# Fitting a nanobody to ferredoxin-thioredoxin reductase

An aspartate beside a run of valines poses a mixed chemical problem. A binder gains by covering the greasy side chains, but any water it displaces from the neighboring carboxylate needs replacing with polar partners. The catalytic chain of a eukaryotic ferredoxin-thioredoxin reductase offers such a site, explored here through a ranked series of nanobody variants. All structures and outcomes come from a predictive model, with nothing measured in an assay.

Target sequence: MNKPNSSSNNVTNNFEAMRKFSEAYAKRTGTFFCVDIGVTAVVIEGLAKHKSQYGAPLCPCRHYDNKVKEVANTYWNCPCVPMRERRECHCMLFLPSESEFAGNNQTIDMKLLLESVESIN

Starting nanobody: QGQLVESGGGLVQPGGSLRLSCADAGSISNYFSMGWYRQAPGKERELVARIGGRGITSYADFVKGRFTISRDNAKSTLYLQMNSLKPEDTAMYYCAKTVRLDDGGLRLYWGQGTRVTVSA

Folding the sequences together gives this model.
């Protein structure tokens, strides 16, 4: 209890960190969030949970036989190698503007995001 | 991809009502979310309403209070009840479904759209 305010590893703190990272990264790369904000919400939640559990934001949209090994390998830690090198996000978190699934936003409406997280939990 | 078929659009006078339907012919038993989106000529597609897999709904600010999203699971049909329609609601209305795949990924499917025109 006494040191949770000096740590950023709990899921709530990591949720906000991953949201902020996502907005900054979308702007830097010229990509957009999904038209379905629920996709954005579940991916950010998954990144936050993996960061809390494994110490890195391992992509939540893939099956892994061994997540500890994959975190150590770094390839699928967000922003993953496919995204950094080819602008390919398998989570539909960061989408090129030409994608039919891309929304129009590089910022995240917090009201809709929080409502969307509730709808999937 | 052509698993969603919208209907119920049409011409209506201001203040009128329409009920849009989206038949989901797919056999997917669980959905992550479904929603209605609209696009007016020269404008970007925007969210109208969505419903999550647990039934919790959310609405864009411009339609809250006038429109109601609902789903009939027995008929595999999503609805949008539109009341107090205004000329600003004129647009093509699209149904969308997001499903969770077995590998943990997500997939989004669009319907073809149904046109709503609100004019005197």
């Amino acid at each position: 209890m006494n040191k949770p305010n000096s740590s950023s590893n709990n899921v709530t703190n990591n949720f906000e960190a991953m949201r902020k990272f996502s907005e900054a990264y979308a702007k830097r790369t010229g990509t957009f969030f999904c038209v379905d904000i629920g996709v954005t919400a579940v991916v950010i939640e998954g990144l936050a949970k993996h960061k809390s559990q494994y110490g890195a934001p391992l992509c939540p949209c893939r099956h892994y036989d061994n997540k500890v090994k994959e975190v150590a390998n770094t390839y699928w830690n967000c922003p993953c190698v496919p995204m950094r090198e080819r602008r390919e996000c398998h989570c539909m978190l960061f989408l090129p503007s030409e994608s039919e699934f891309a929304g129009n936003n590089q910022t995240i409406d917090m009201k809709l995001l929080l409502e969307s997280v509730e709808s999937i939990n | 991809q052509g698993q969603l078929v919208e209907s119920g659009g049409g011409l209506v006078q201001p203040g009128g009502s329409l009920r849009l339907s989206c038949a989901d012919a797919g056999s997917i038993s669980n959905y992550f979310s479904m929603g209605w989106y609209r696009q007016a000529p020269g404008k970007e597609r925007e969210l109208v309403a969505r419903i999550g897999g647990r039934g919790i709904t959310s609405y864009a600010d411009f339609v809250k209070g006038r429109f109601t999203i609902s789903r009939d699971n027995a008929k595999s049909t999503l609805y949008l009840q539109m009341n107090s329609l205004k000329p600003e609601d004129t647009a093509m209305y699209y149904c969308a479904k997001t499903v969770r795949l077995d590998d943990g990924g997500l997939r989004l499917y669009w319907g073809q759209g149904t046109r709503v025109t609100v004019s005197a």

Numbering is sequential along each chain and follows no antibody scheme. At the start, the nanobody's S33, R50 and T98, one from each binding loop (CDR), meet target D36. Binder F32 and L106 rest on helical surface, while framework residues Y37 and W110 cover target V35. Each step mutates the nanobody, building on the best design so far, and is compared with that design.

## Step 1: S33R and G52R

With S33R in CDR1 and G52R in CDR2, the design ranks far worse. Originally, S33 hydrogen-bonds to target D36 and G52 grazes target S119. The model cannot place the variant reliably. Two long arginines may crowd the site, but their effects cannot be separated, and both are dropped.

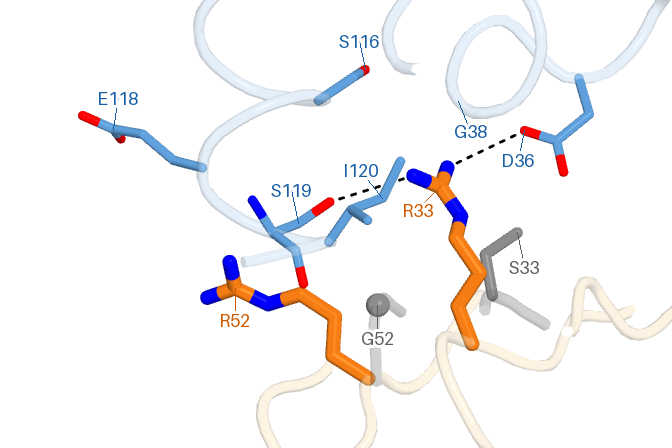
S33R and G52R near target D36 and S119, with old side chains in gray, new ones in orange and target residues in blue. Each close-up shows one of several predicted models, with close polar atoms joined by dashes; the description keeps to bonds found in a majority of the models.

## Step 2: R50S and R54N

Pairing R50S with R54N in CDR2 makes binding far less likely, by the model. R50 forms a salt bridge with target D36 and a hydrogen bond to target S119, while R54 lies against target N121 and bonds to its backbone. Shorter side chains probably fall short of these partners, though there is no trustworthy complex to inspect. Both arginines stay.

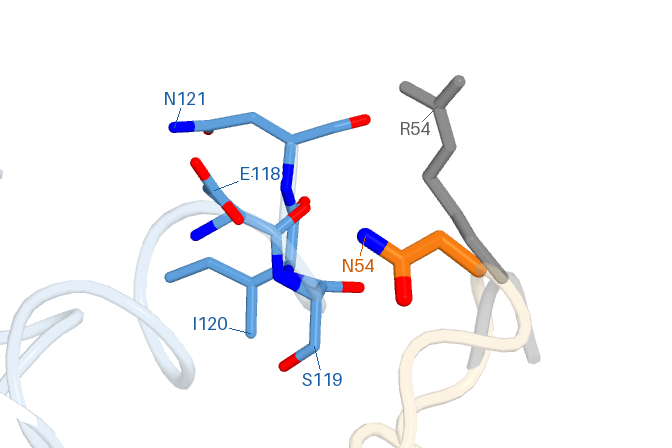
R54N near target S119 and N121, with the variant laid onto the earlier design's pose.

## Step 3: R50H

R50H on its own ranks worse. Histidine still hydrogen-bonds to target D36, but the salt bridge and the bond to target S119 are gone. This shorter side chain seems to offer too little in exchange, and it is not kept.

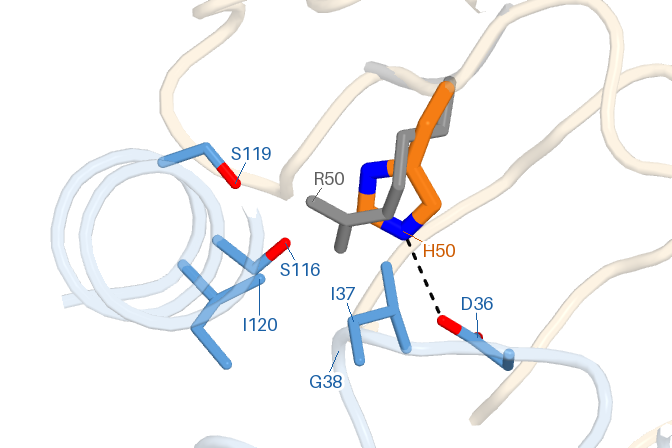
R50H beside target D36, G38 and S119.

## Step 4: G52L and I56Q

The CDR2 mutations G52L and I56Q together rank far worse. Beforehand, I56 rests on target S119 and G52 only skims it; afterward, the nanobody's placement is uncertain. Leucine could be too bulky, or glutamine a poor substitute for a hydrophobic contact. The start remains the best design so far.

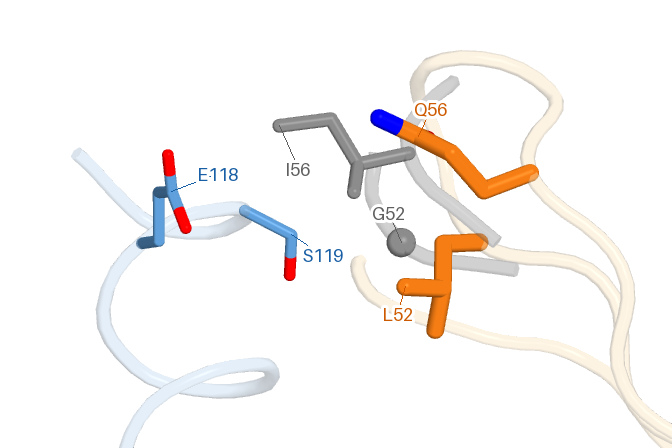
G52L and I56Q near target E118 and S119.

## Step 5: R50S

Taken alone, R50S leaves the nanobody far less likely to bind, by the model. It removes the side chain that links to target D36 and S119, and no dependable binding geometry emerges. Serine is probably too short to span the gap. The mutation is discarded, and it could account for step 2 without any harm from R54N.

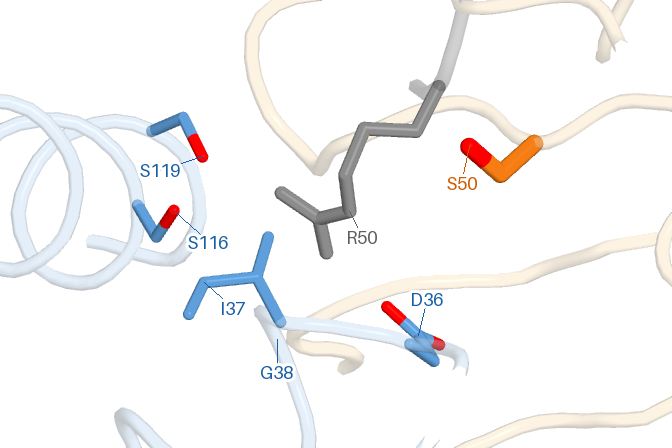
R50S with target D36, S116 and S119.

## Step 6: T98K and L108R

In CDR3, T98K plus L108R ranks far worse. T98 normally hydrogen-bonds to target D36, and L108 leans on target F101. The variant has no clear docked arrangement. Lysine may be too long for threonine's place, or arginine may bring charge into a greasy contact. Neither is carried forward.

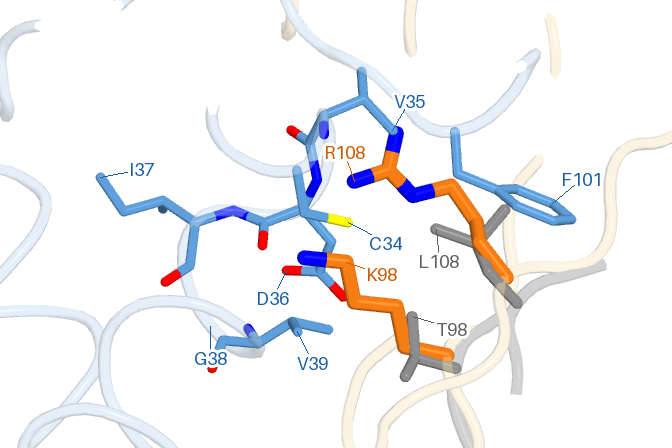
T98K and L108R near target D36, V39 and F101, with the variant laid onto the earlier design's pose.

## Step 7: Y59D and L106F

Combining Y59D in CDR2 with L106F in CDR3 ranks far better. Y59 brushes target K111 and L112, whereas D59 makes no lasting contact. F106 sits on target V39, just as leucine does.

A broader ring plausibly covers this hydrophobic surface more fully, but no variant separates the two mutations, so the credit belongs to the pair. Both enter the best design so far.

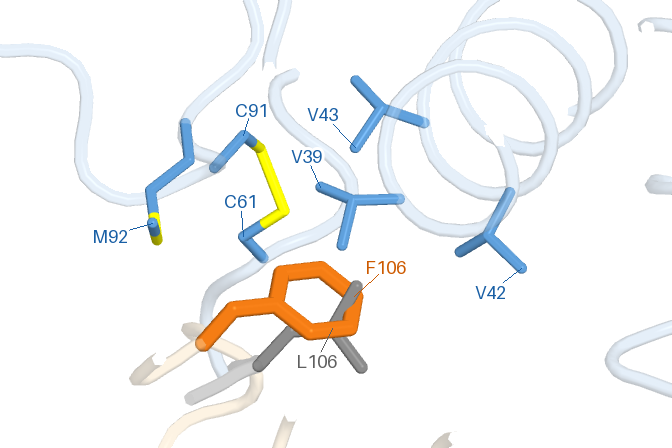
L106F among target V39, V42, V43 and M92.

## Step 8: G104L

G104L in CDR3 leaves the ranking about the same. Glycine just reaches target C61, and leucine finds no consistent partner, although binder L47 picks up a contact with target L112 elsewhere. Added hydrophobic bulk seems of little use without a surface to cover. G104 stays.

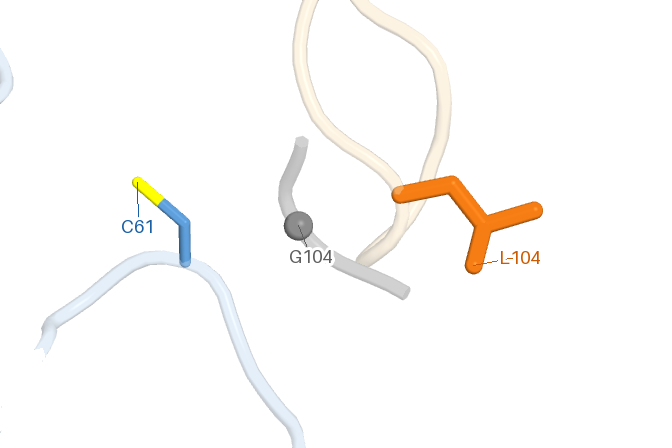
G104L near target C61.

## Step 9: I56T

With I56T in CDR2, the nanobody is about as likely to bind, by the model. In the best design so far, I56 only grazes target E118. Threonine settles against target S119, and binder L47 again meets target L112. The position appears to accept either branched side chain, and isoleucine is retained.

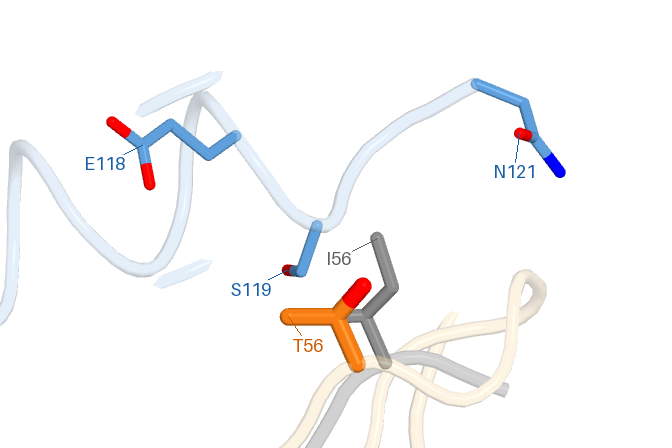
I56T beside target E118, S119 and N121.

## Step 10: I51H

The ranking hardly moves with I51H. Although this position lies in CDR2, neither side chain keeps contact with the target, which probably explains why such different chemistry matters so little. The mutation is not adopted.

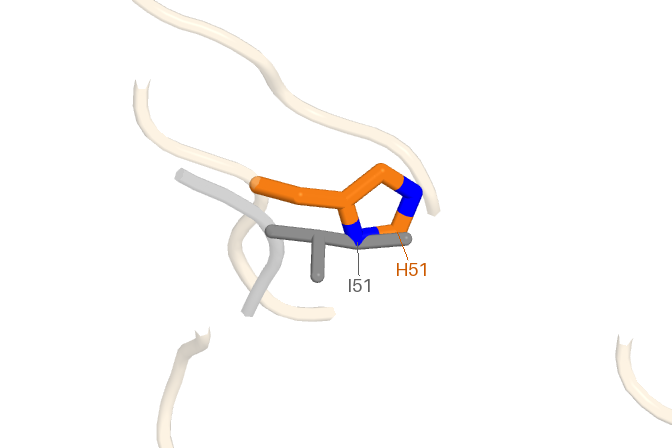
I51H, with no target residue close enough to be drawn.

## Step 11: S33Y

S33Y in CDR1 ranks far worse. Serine's hydrogen bond to target D36 gives way to a ring pressed against target D36, G38, S116 and I120, with a hydrogen bond to the S116 backbone. Meanwhile, binder R50 loses its salt bridge to D36, and binder F32 loses touch with target V39.

Tyrosine appears to win its contacts by disrupting more valuable ones around it. S33 is kept.

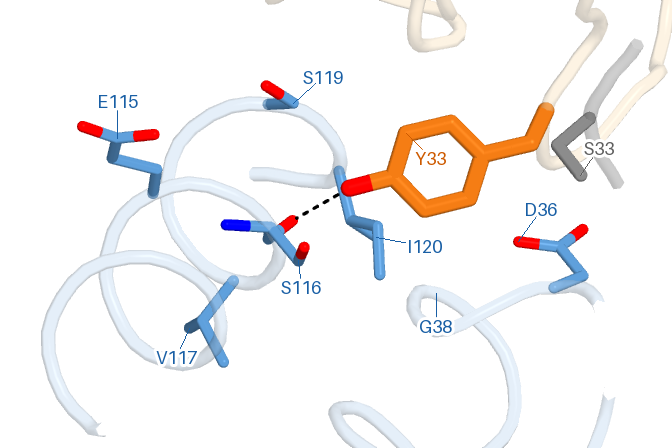
S33Y among target D36, G38, S116 and I120.

## Step 12: F32H

By the model, the CDR1 mutation F32H makes binding less likely. Phenylalanine covers target G38, V39, V42 and I120. Histidine retains most of that footprint and adds a hydrogen bond to the G38 backbone, but loses V39. These helical residues seem to prefer a larger, nonpolar ring, so F32 remains.

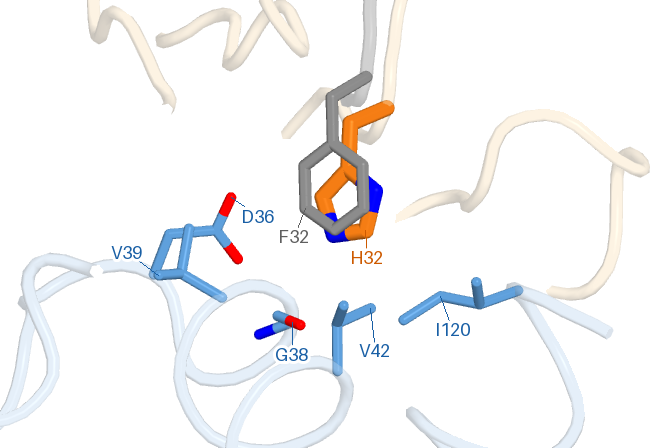
F32H against target G38, V39, V42 and I120.

## Step 13: I51V

I51V ranks about level with the best design so far. Valine, like isoleucine and histidine, makes no persistent target contact, reinforcing the impression that this CDR2 side chain contributes little to the interface. I51 stays.

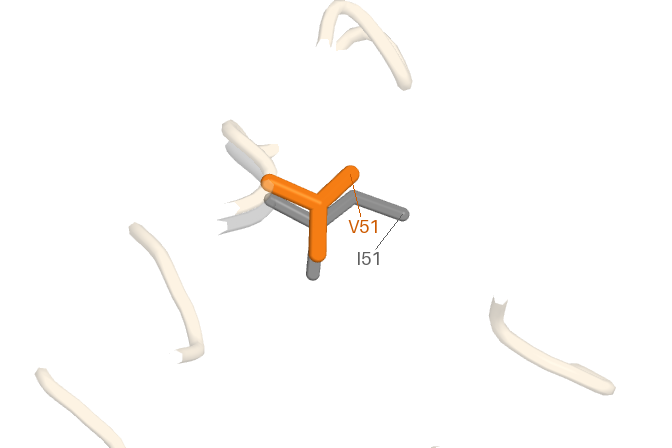
I51V, with no target residue near enough to show.

## Step 14: D102S

D102S in CDR3 makes little difference to the ranking. Neither aspartate nor serine engages the target consistently, so the negative charge here looks dispensable. The best design so far is unchanged.

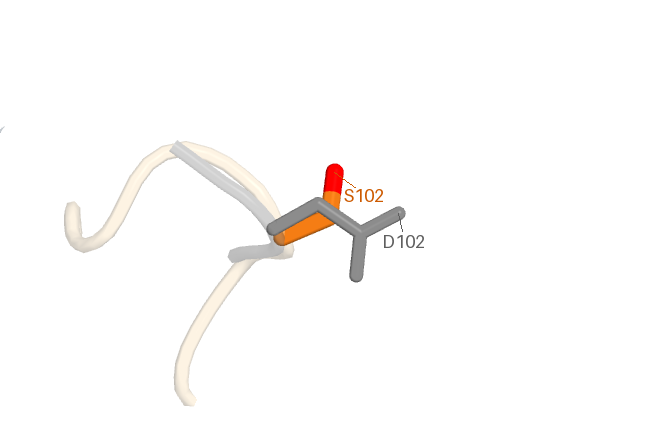
D102S, with no target residue within drawing range.

## Step 15: L108F

The design ranks worse with L108F in CDR3. Leucine at this stage touches target M92 and F101. Phenylalanine keeps F101, gives up M92 and spreads onto target C34, V35, D36 and V39. Elsewhere, binder L47 gains contact with target L112, and binder D61 comes close to target D109, a like charge.

Crowding near D36, or repulsion between the acids, may outweigh the extra packing. L108 is retained.

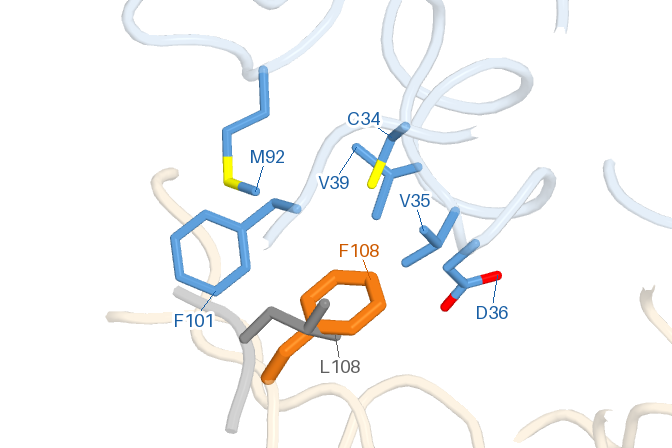
L108F among target V35, D36, V39, M92 and F101.

## Step 16: G52T

G52T in CDR2 makes the nanobody more likely to bind, by the model. Glycine has no stable contact in the best design so far, whereas threonine rests on target S119. Over in CDR3, binder D103 gains packing and a hydrogen bond with target H90.

A compact side chain seems to fill a gap here. Arginine and leucine may overfill it, though each appears only alongside another mutation. G52T is carried forward.

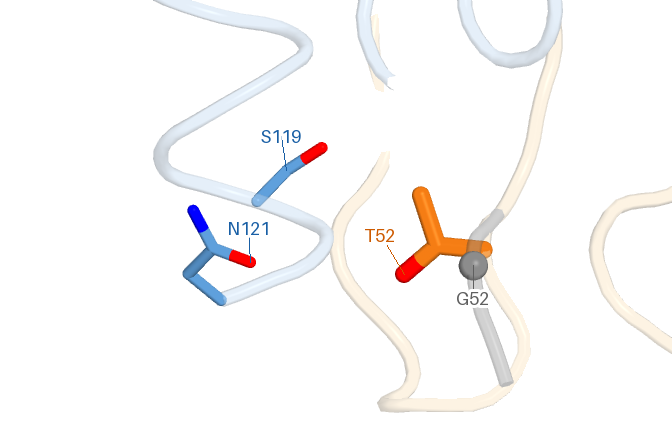
G52T near target S119 and N121.

## Step 17: R50Y

R50Y in CDR2 ranks better. Arginine's salt bridge to target D36 and its contact with target I37 disappear. Tyrosine instead lies against D36 and hydrogen-bonds to both that residue and the target's G38 backbone.

The neighbors adjust too. Binder T52 now bonds to the backbone of target S119 and touches target I120, and binder R54 bonds to the backbone of target E118. In exchange, binder D103 lets go of target H90, and binder F106 loses a contact with target V42.

Positive charge is apparently not essential here, at least in this background. Tyrosine may succeed by combining a polar tip with reach and packing that serine and histidine cannot match. The mutation is kept.

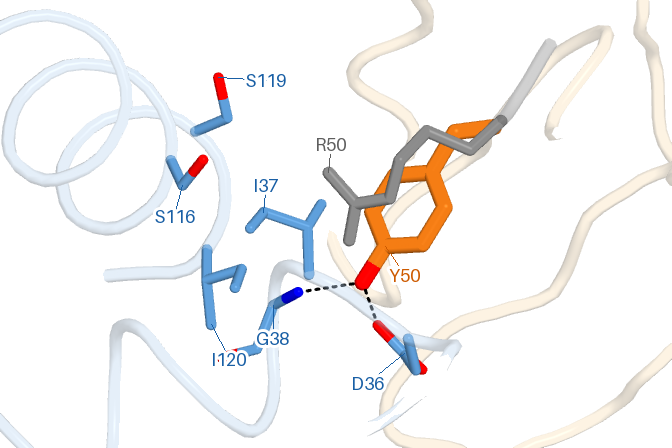
R50Y beside target D36, I37, G38 and S119.

## The resulting design

The best design overall carries R50Y, G52T, Y59D and L106F. It ranks far better than the start, and the model is confident in its interface.

Final sequence: QGQLVESGGGLVQPGGSLRLSCADAGSISNYFSMGWYRQAPGKERELVAYITGRGITSDADFVKGRFTISRDNAKSTLYLQMNSLKPEDTAMYYCAKTVRLDDGGFRLYWGQGTRVTVSA

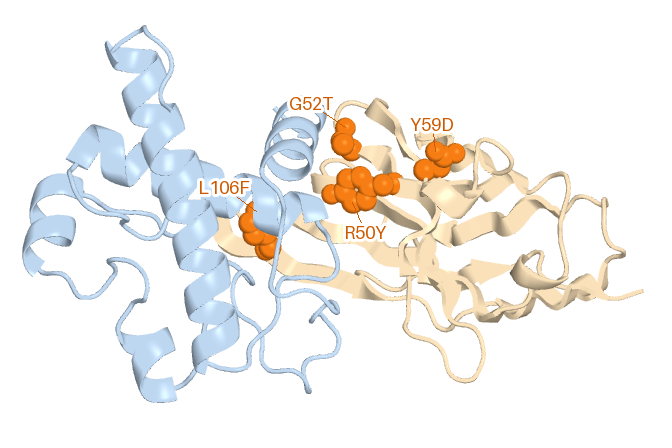
The whole final complex, with the target in pale blue, the binder in pale orange and side chains that differ from the start as orange spheres.

## What this target wants from a binder

The predictions favor well-fitted hydrogen-bond donors around target D36: small hydroxyl side chains at binder positions 33 and 98, and a long-reaching donor at 50, where tyrosine ranks best among those tried.

Around that center, they favor hydrophobic cover. Binder F32 spans target G38, V39, V42 and I120, binder F106 sits on V39, and binder L108 meets target F101. The support for F106 comes only in combination with Y59D. Framework Y37 and W110 cover target V35, though neither is varied.

Near the target's C-terminus, the model prefers a compact threonine at binder position 52, which joins binder R54 in bonding to the target backbone. Binder positions 51, 56, 102 and 104 tolerate the single mutations tried.

The predictions argue against shortening binder residue 50, putting histidine at 32, or adding bulk at 33 or 108. Long side chains at 52 and positive charges at 98 and 108 are also suspect, on the evidence of paired mutations alone. New contacts appear to help only when target D36 keeps suitable polar partners and is not crowded.